How does a binder grip a surface where greasy side chains lie among glutamates? It has to cover the nonpolar patch without stranding the neighbouring carboxylates away from water or a polar partner. That was the problem posed by this largely helical site on an HTH-like domain-containing protein from Streptomycetaceae.

The target sequence: MKTRRWDFVSAHAEVFGVQRICRVLRVSRSGYYRWLAGAKTRQERQAADNALLVEIREIHTEHKGTYGVRRIHAELRGFGHTVNRKRVERLMCINRLERPEPRPGPTSQFP

The starting nanobody: EVQLVESGGGVVQPGGSLRLSCVASRITSRPYMRAWYRQTPGNQRDWLATIFSTGTLKYADSVKGRFTVSRDNAKNTVYLQMNSLRPEDTALYYCRDRRPDYWGQGTLVTVSS

Predicted structure:
């Protein structure tokens, strides 16, 4: 709910001015600027994730989808990327690039 | 089928400059990441620098500020500009794309007086 109001303020600030829009929507200017600062950080992180995802997709496609998180992370490190494995794992999971985990072998012990 | 060919190596005095080229034998529809490595006898290949598909550049600390990577997508070529060369930069230089174990013959750089 508040995010929707901040999005509206941001979209129209150049035309109507932040002070006026905040007054109409009954939200604080300081709250808007705090949200805006956080939005810039989120945007920068998203852009970095998008750039990294491009490289993850290239490696994943080159190996015909057979590389999981561990191998893709190792390849990125070999190209000088210092990204940690958890970040690679998250991006692959969200974008459905992870290999299905190998299932344990058939449990013939429990017919 | 796709091969990477390194060139531009040679003999240069300390403080000198060289520009290496890495040409892929096949033009691709999009930029690929490309990296430079070097190797001295008896040692593993050391990573030096990468240009990523997005154009982002990363450098090893040992060469940062002296080496610069650039890419010409129309020619499918990546360059390594090496300045302020030192005797410890003497090595066989390789380029690599995203495929593992895809190495060319390399190009030899010798830095000596």
């Amino acid at each position: 709910m508040k995010t929707r109001r901040w999005d509206f303020v941001s979209a129209h600030a150049e035309v109507f001015g932040v002070q006026r829009i905040c007054r109409v929507l009954r939200v604080s200017r300081s709250g808007y600027y705090r949200w805006l600062a956080g939005a810039k950080t989120r945007q920068e992180r998203q852009a970095a994730d998008n750039a990294l995802l491009v490289e993850i997709r290239e490696i994943h496609t080159e190996h015909k989808g057979t590389y999981g998180v561990r191998r893709i992370h190792a390849e990125l490190r070999g190209f000088g990327h210092t990204v940690n494995r958890k970040r690679v794992e998250r991006l692959m999971c969200i974008n459905r690039l992870e290999r299905p985990e190998p299932r344990p072998g058939p449990t013939s012990q429990f017919p | 089928e796709v091969q990477l060919v390194e060139s531009g190596g040679g003999v240069v005095q300390p403080g000198g400059s060289l520009r290496l080229s890495c040409v892929a034998s096949r033009i691709t529809s999009r930029p690929y990441m490309r990296a430079w490595y070097r190797q001295t006898p008896g040692n593993q290949r050391d990573w030096l620098a990468t240009i990523f598909s997005t154009g982002t550049l990363k450098y090893a600390d040992s060469v940062k500020g002296r080496f610069t990577v650039s890419r010409d997508n129309a020619k499918n070529t990546v360059y390594l500009q090496m300045n302020s060369l030192r005797p410890e930069d003497t090595a066989l230089y390789y380029c690599r794309d995203r495929r593992p174990d895809y190495w060319g013959q390399g190009t030899l750089v010798t830095v000596s007086s």

All structures and binding outcomes here were computed predictions, with nothing measured. Numbering runs sequentially along each chain, not by an antibody scheme.

In the starting model, the binder's Met33, Ala35, Trp47, Thr50, Phe52 and Arg96 gathered around target Phe79. Binder Arg30, Arg96 and Arg98 formed salt bridges with the nearby glutamates. This design was the first baseline, and each mutant was made from the baseline of the moment and compared with it.

Owing to Thr50Leu/Arg96His, the complex was predicted to weaken greatly. Thr50 in CDR2 had touched target Phe79 and hydrogen-bonded to its backbone, while Arg96 in CDR3 had leaned on the same residue and paired with target Glu75. Leucine has no hydroxyl, and histidine is shorter than arginine and mostly neutral, so either could have been responsible. The mutant could not be placed reliably on the target.

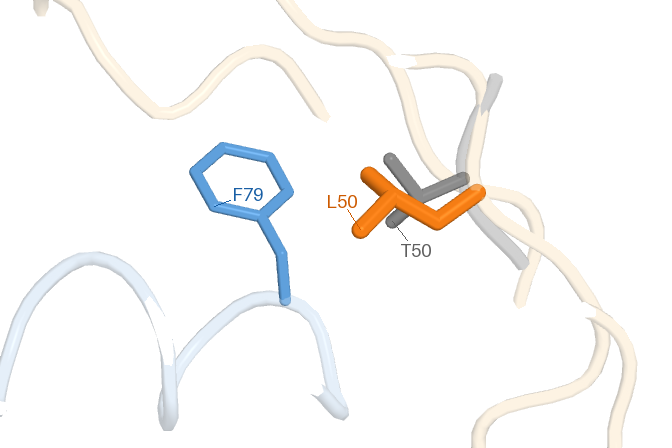
Thr50Leu beside target Phe79, with the old side chain in gray, the new one in orange and the target in blue. Each close-up shows one of several predicted models, with close polar atoms joined by dashes; the text counts only contacts that most of the models share.

On a quick pass, Thr54Ala/Arg98Trp seemed neutral for predicted binding, and the baseline stood. Ala54 in CDR2 kept the threonine's contacts with target Ala51, Val54 and Glu55. In CDR3, Trp98 gave up the arginine's salt bridges to target Glu58 and Glu62 and lay against Ile59, Glu62 and Phe79. Binder Arg96 also lost its bridge to target Glu75, so new nonpolar contact may have roughly paid for lost charge pairing.

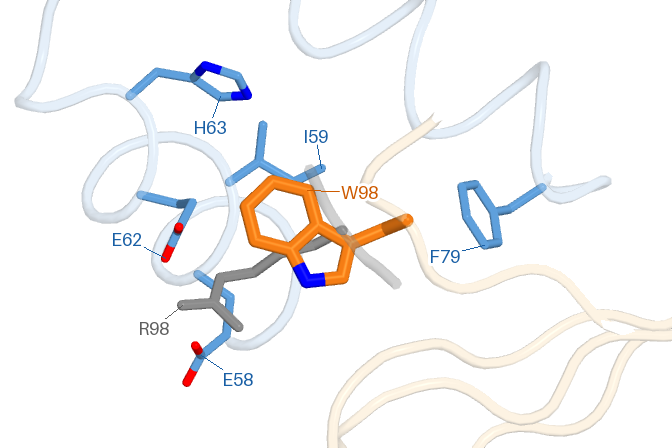
Arg98Trp among target Glu58, Ile59, Glu62, His63 and Phe79.

The Met33Ala/Thr54Ala mutations boosted predicted affinity, and this mutant became the baseline. Met33 in CDR1 had rested on target Glu55, Ile59 and Phe79, whereas alanine only grazed Phe79. Contacts at position 54 were unchanged. Elsewhere, binder Ser53 gained a hydrogen bond to target Glu58, binder Lys58 reached target Gly80, and Arg98 took over from Arg96 as the partner of target Glu75. Trimming side chains perhaps let the interface settle differently, though this comparison could not divide the credit.

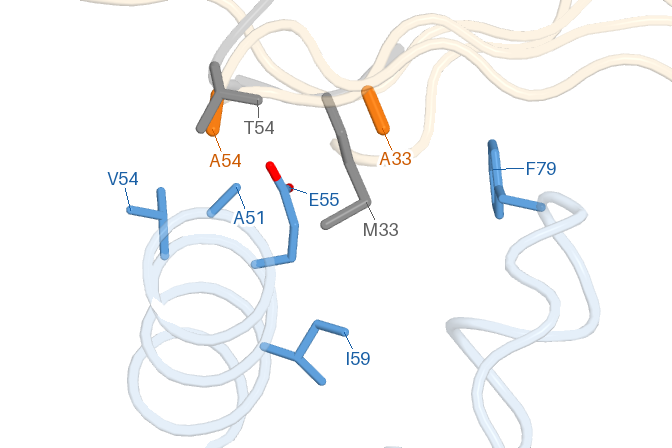
Met33Ala and Thr54Ala with target Ala51, Val54, Glu55, Ile59 and Phe79.

Modelling placed Ser53Asn below the baseline. This CDR2 serine had hydrogen-bonded through its side chain to target Glu55 and Glu58. Asparagine still touched Glu55 and kept the backbone hydrogen bond to it, but the side-chain bonds vanished, as did the bridge from binder Arg98 to target Glu58. A short hydroxyl probably fitted between the carboxylates better than a longer amide.

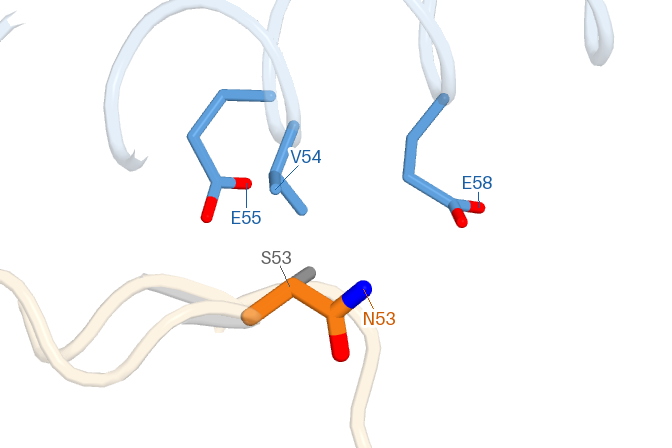
Ser53Asn next to target Val54, Glu55 and Glu58.

With Thr50Leu alone, the modelled complex weakened severely. No dependable binding mode emerged, so this mutation was damaging even without Arg96His. The likely reason was that threonine offered target Phe79 both a small contact surface and a backbone hydrogen bond, while leucine added bulk and could not make that bond.

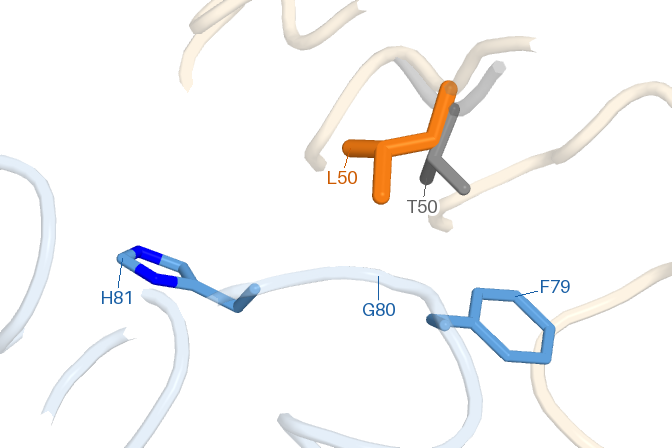
Thr50Leu facing target Phe79, Gly80 and His81.

Arg98Trp, made on the alanine-bearing baseline, seemed to help predicted binding and was carried forward. Arginine had formed salt bridges with target Glu58, Glu62 and Glu75 and touched Phe79. Tryptophan spread across target Ile59, Leu76 and Phe79 as well as those glutamates, with modelled hydrogen bonds to Glu55 and Glu58 and a backbone one to His63. A broad ring with a polar NH plausibly suited this mixed surface.

This new baseline differed from the neutral Thr54Ala/Arg98Trp mutant only by Met33Ala. Since Met33 had also occupied target Ile59 and Phe79, shortening it probably made room for the indole.

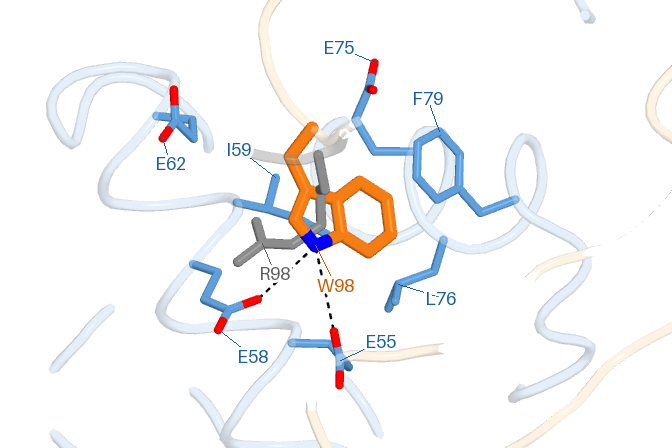
Arg98Trp among target Glu55, Glu58, Ile59, Glu62, Glu75, Leu76 and Phe79, with the old binder laid onto the new pose.

The Tyr32Arg/Lys58Asn mutations left predicted affinity about the same and were not kept. Tyr32 in CDR1 had lain against target Glu58, which the arginine hardly reached despite its complementary charge. In CDR2, Asn58 replaced the lysine's contact with target Gly80 by a hydrogen bond to that residue's backbone. Binder Ser53 regained a hydrogen bond to target Glu55 while binder Ala54 lost its own, so gains and losses may have cancelled.

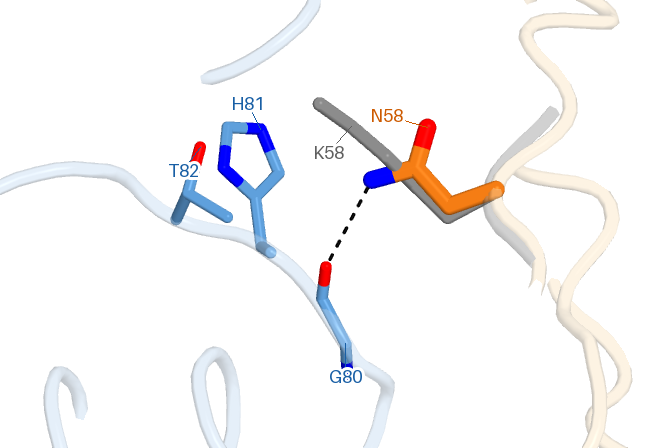
Lys58Asn beside target Gly80, His81 and Thr82.

The prediction put Arg30Ser far below the baseline. Arg30 in CDR1 had lain along target Glu58 and formed a salt bridge with it, and the serine mutant had no trustworthy docked structure. Serine lacks both the reach and the charge, a loss that may have mattered more now that position 98 no longer offered a positive charge.

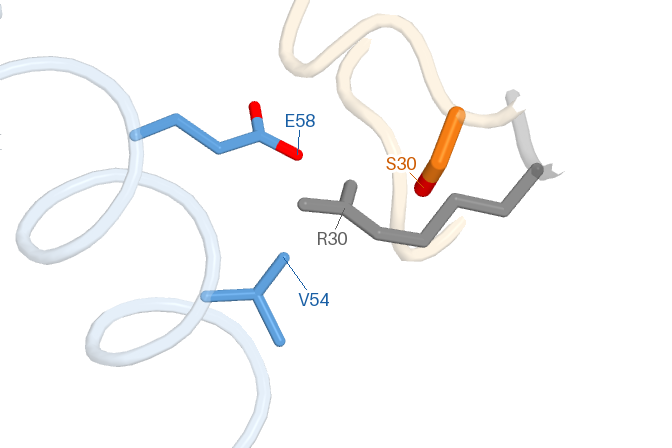
Arg30Ser near target Val54 and Glu58, with the mutant laid onto the earlier design's pose.

Owing to Lys58Asn by itself, the predicted complex became much weaker. Asparagine again hydrogen-bonded to the backbone of target Gly80, but binder Trp47 lost its packing against target Phe79, and Trp98 lost its hydrogen bonds to target Glu55 and Glu58. The new bond apparently did not offset disruption at the centre. The contacts did not explain how Tyr32Arg had made the same mutation tolerable.

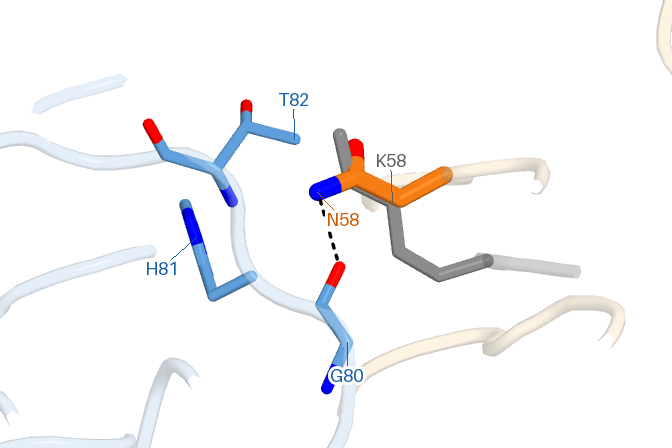
Lys58Asn against the target loop of Gly80, His81 and Thr82.

A look at Ala33Met/Trp98Arg suggested that it hurt predicted binding. Methionine returned to target Glu55, Ile59 and Phe79, and arginine formed salt bridges with target Glu62 and Glu75. Arg98 also touched target Ile59 and Phe79, but lacked the tryptophan's contact with Leu76, and binder Pro100 came away from target His63. The small residue and large ring appeared to fill this space better than the flexible pair.

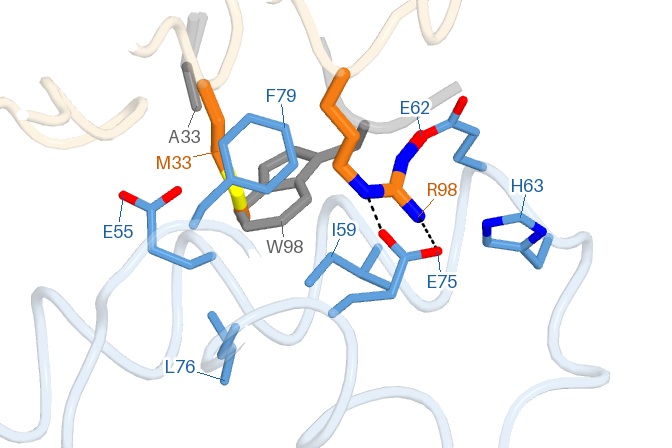
Ala33Met and Trp98Arg with target Glu55, Ile59, Glu62, His63, Glu75, Leu76 and Phe79.

The Ala54Thr mutation compromised predicted affinity. Threonine kept the contact with target Ala51 and added Val54, but the backbone hydrogen bond to Glu55 disappeared, and binder Lys58 left target Gly80. This reversion isolated position 54, showing that alanine was favored over threonine in this background.

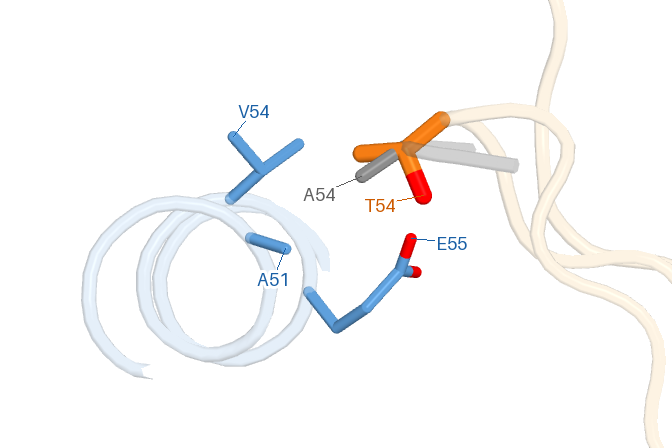
Ala54Thr beside target Ala51, Val54 and Glu55.

Computation placed Ala54Leu level with the baseline, so alanine stayed. Like threonine, leucine touched target Ala51 and Val54 and lost the backbone bond to Glu55, so neither size nor that bond alone accounted for the threonine result. Here binder Ser53 and Trp98 gained contacts with target Glu55, which may have compensated. Threonine's branching next to the backbone was another possible difference.

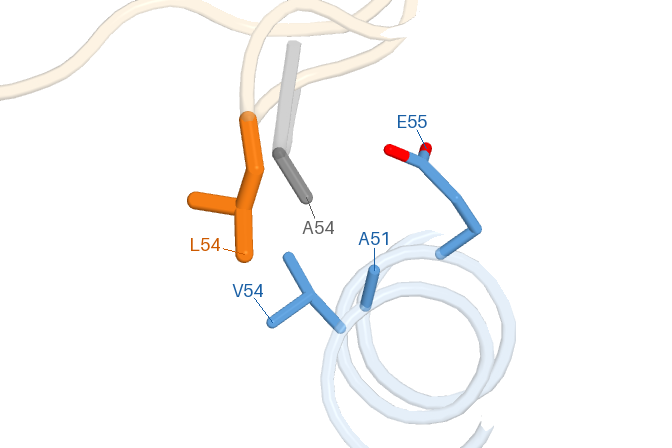
Ala54Leu beside target Ala51, Val54 and Glu55.

With Arg30Tyr/Phe52Tyr, the complex was predicted to weaken sharply. Tyr30 only brushed target Glu58, where arginine had made a salt bridge. Tyr52 in CDR2 preserved the phenylalanine's contacts with target Glu55, Phe79 and His81 and added hydrogen bonds to the backbone of Phe79 and His81. Given Arg30Ser, the missing charge was the likelier culprit, but Phe52Tyr was not tested separately.

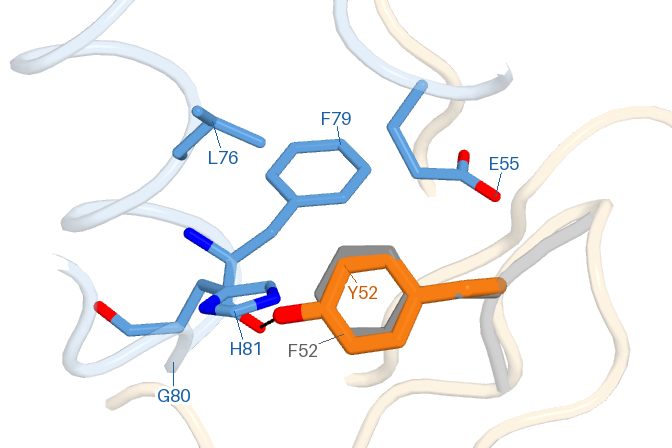
Phe52Tyr among target Glu55, Leu76, Phe79, Gly80 and His81.

Phe52Asn seemed to hurt predicted binding badly. The phenyl ring had spanned target Glu55, Phe79 and His81, linking a helix to the region around the loop, and without it no convincing arrangement was found. A small polar amide presumably could not cover that surface.

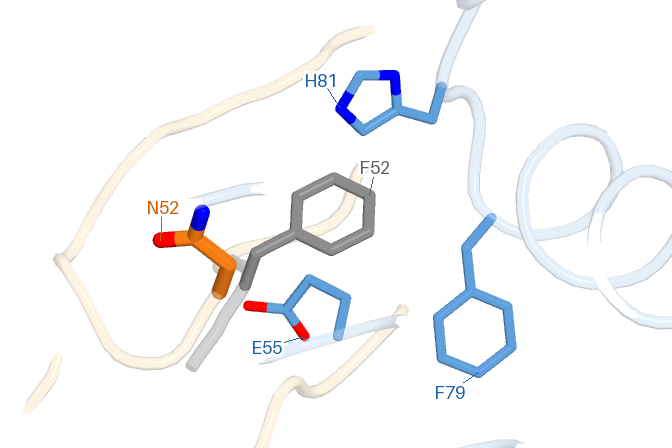
Phe52Asn near target Glu55, Phe79 and His81, with the mutant laid onto the earlier design's pose.

The Phe52Met mutation reduced predicted affinity, though less than asparagine had. Methionine reached the same target residues as phenylalanine, while binder Trp98 lost its hydrogen bond to target Glu55. Nonpolar bulk seemed to do part of the job, with a flat, rigid ring better matched to target Phe79 and His81.

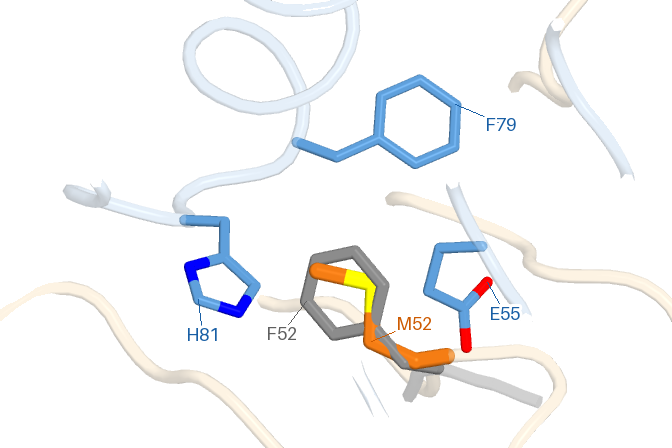
Phe52Met against target Glu55, Phe79 and His81.

Modelling ranked Pro31Ala/Phe52Trp far below the baseline. Pro31 in CDR1 had only skimmed target Glu58, whereas Phe52 had sat firmly against Glu55, Phe79 and His81. The mutant's placement was too uncertain to read contacts from. Tryptophan may have been too large, or losing proline may have loosened the loop carrying Arg30.

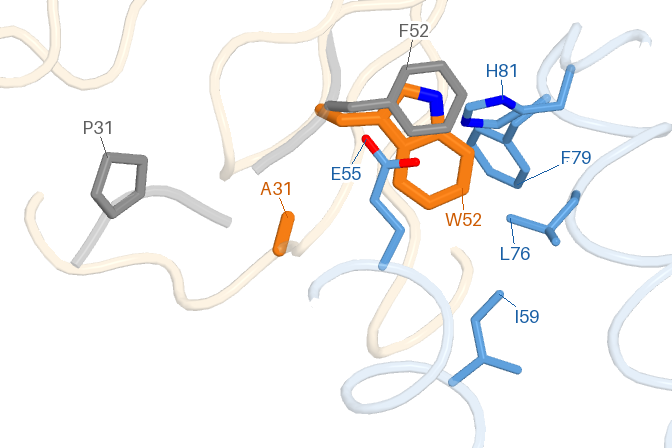
Pro31Ala and Phe52Trp with target Glu55, Ile59, Leu76, Phe79 and His81.

The best design overall was Met33Ala/Thr54Ala/Arg98Trp. It was predicted to bind far better than the start, with moderate confidence in its modelled interface.

Its sequence: EVQLVESGGGVVQPGGSLRLSCVASRITSRPYARAWYRQTPGNQRDWLATIFSAGTLKYADSVKGRFTVSRDNAKNTVYLQMNSLRPEDTALYYCRDWRPDYWGQGTLVTVSS

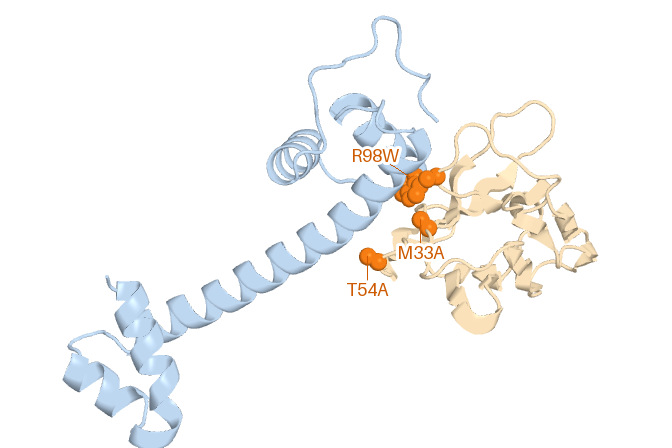
The whole final complex, with the target in pale blue, the binder in pale orange and the Met33Ala, Thr54Ala and Arg98Trp side chains as orange spheres.

For this target, the predictions favored a binder that enclosed target Phe79 and covered neighbouring Ile59 and Leu76. That meant tryptophan at binder position 98 with a small alanine at 33, phenylalanine at 52, and threonine's compact hydroxyl-bearing side chain at 50. Framework Tyr37 and Trp47 hydrogen-bonded to the target backbone at Gly78 and Phe79, though neither was varied. Along the acidic edge, the predictions favored a long cation at binder position 30 and a short hydroxyl at 53, both directed at target Glu58. Position 54 accepted alanine or leucine.

The changes to avoid in the binder, by these predictions, were removing the charge at 30, putting leucine at 50, giving up the ring at 52, lengthening 53 to asparagine, restoring threonine at 54, and replacing Lys58 with asparagine on its own.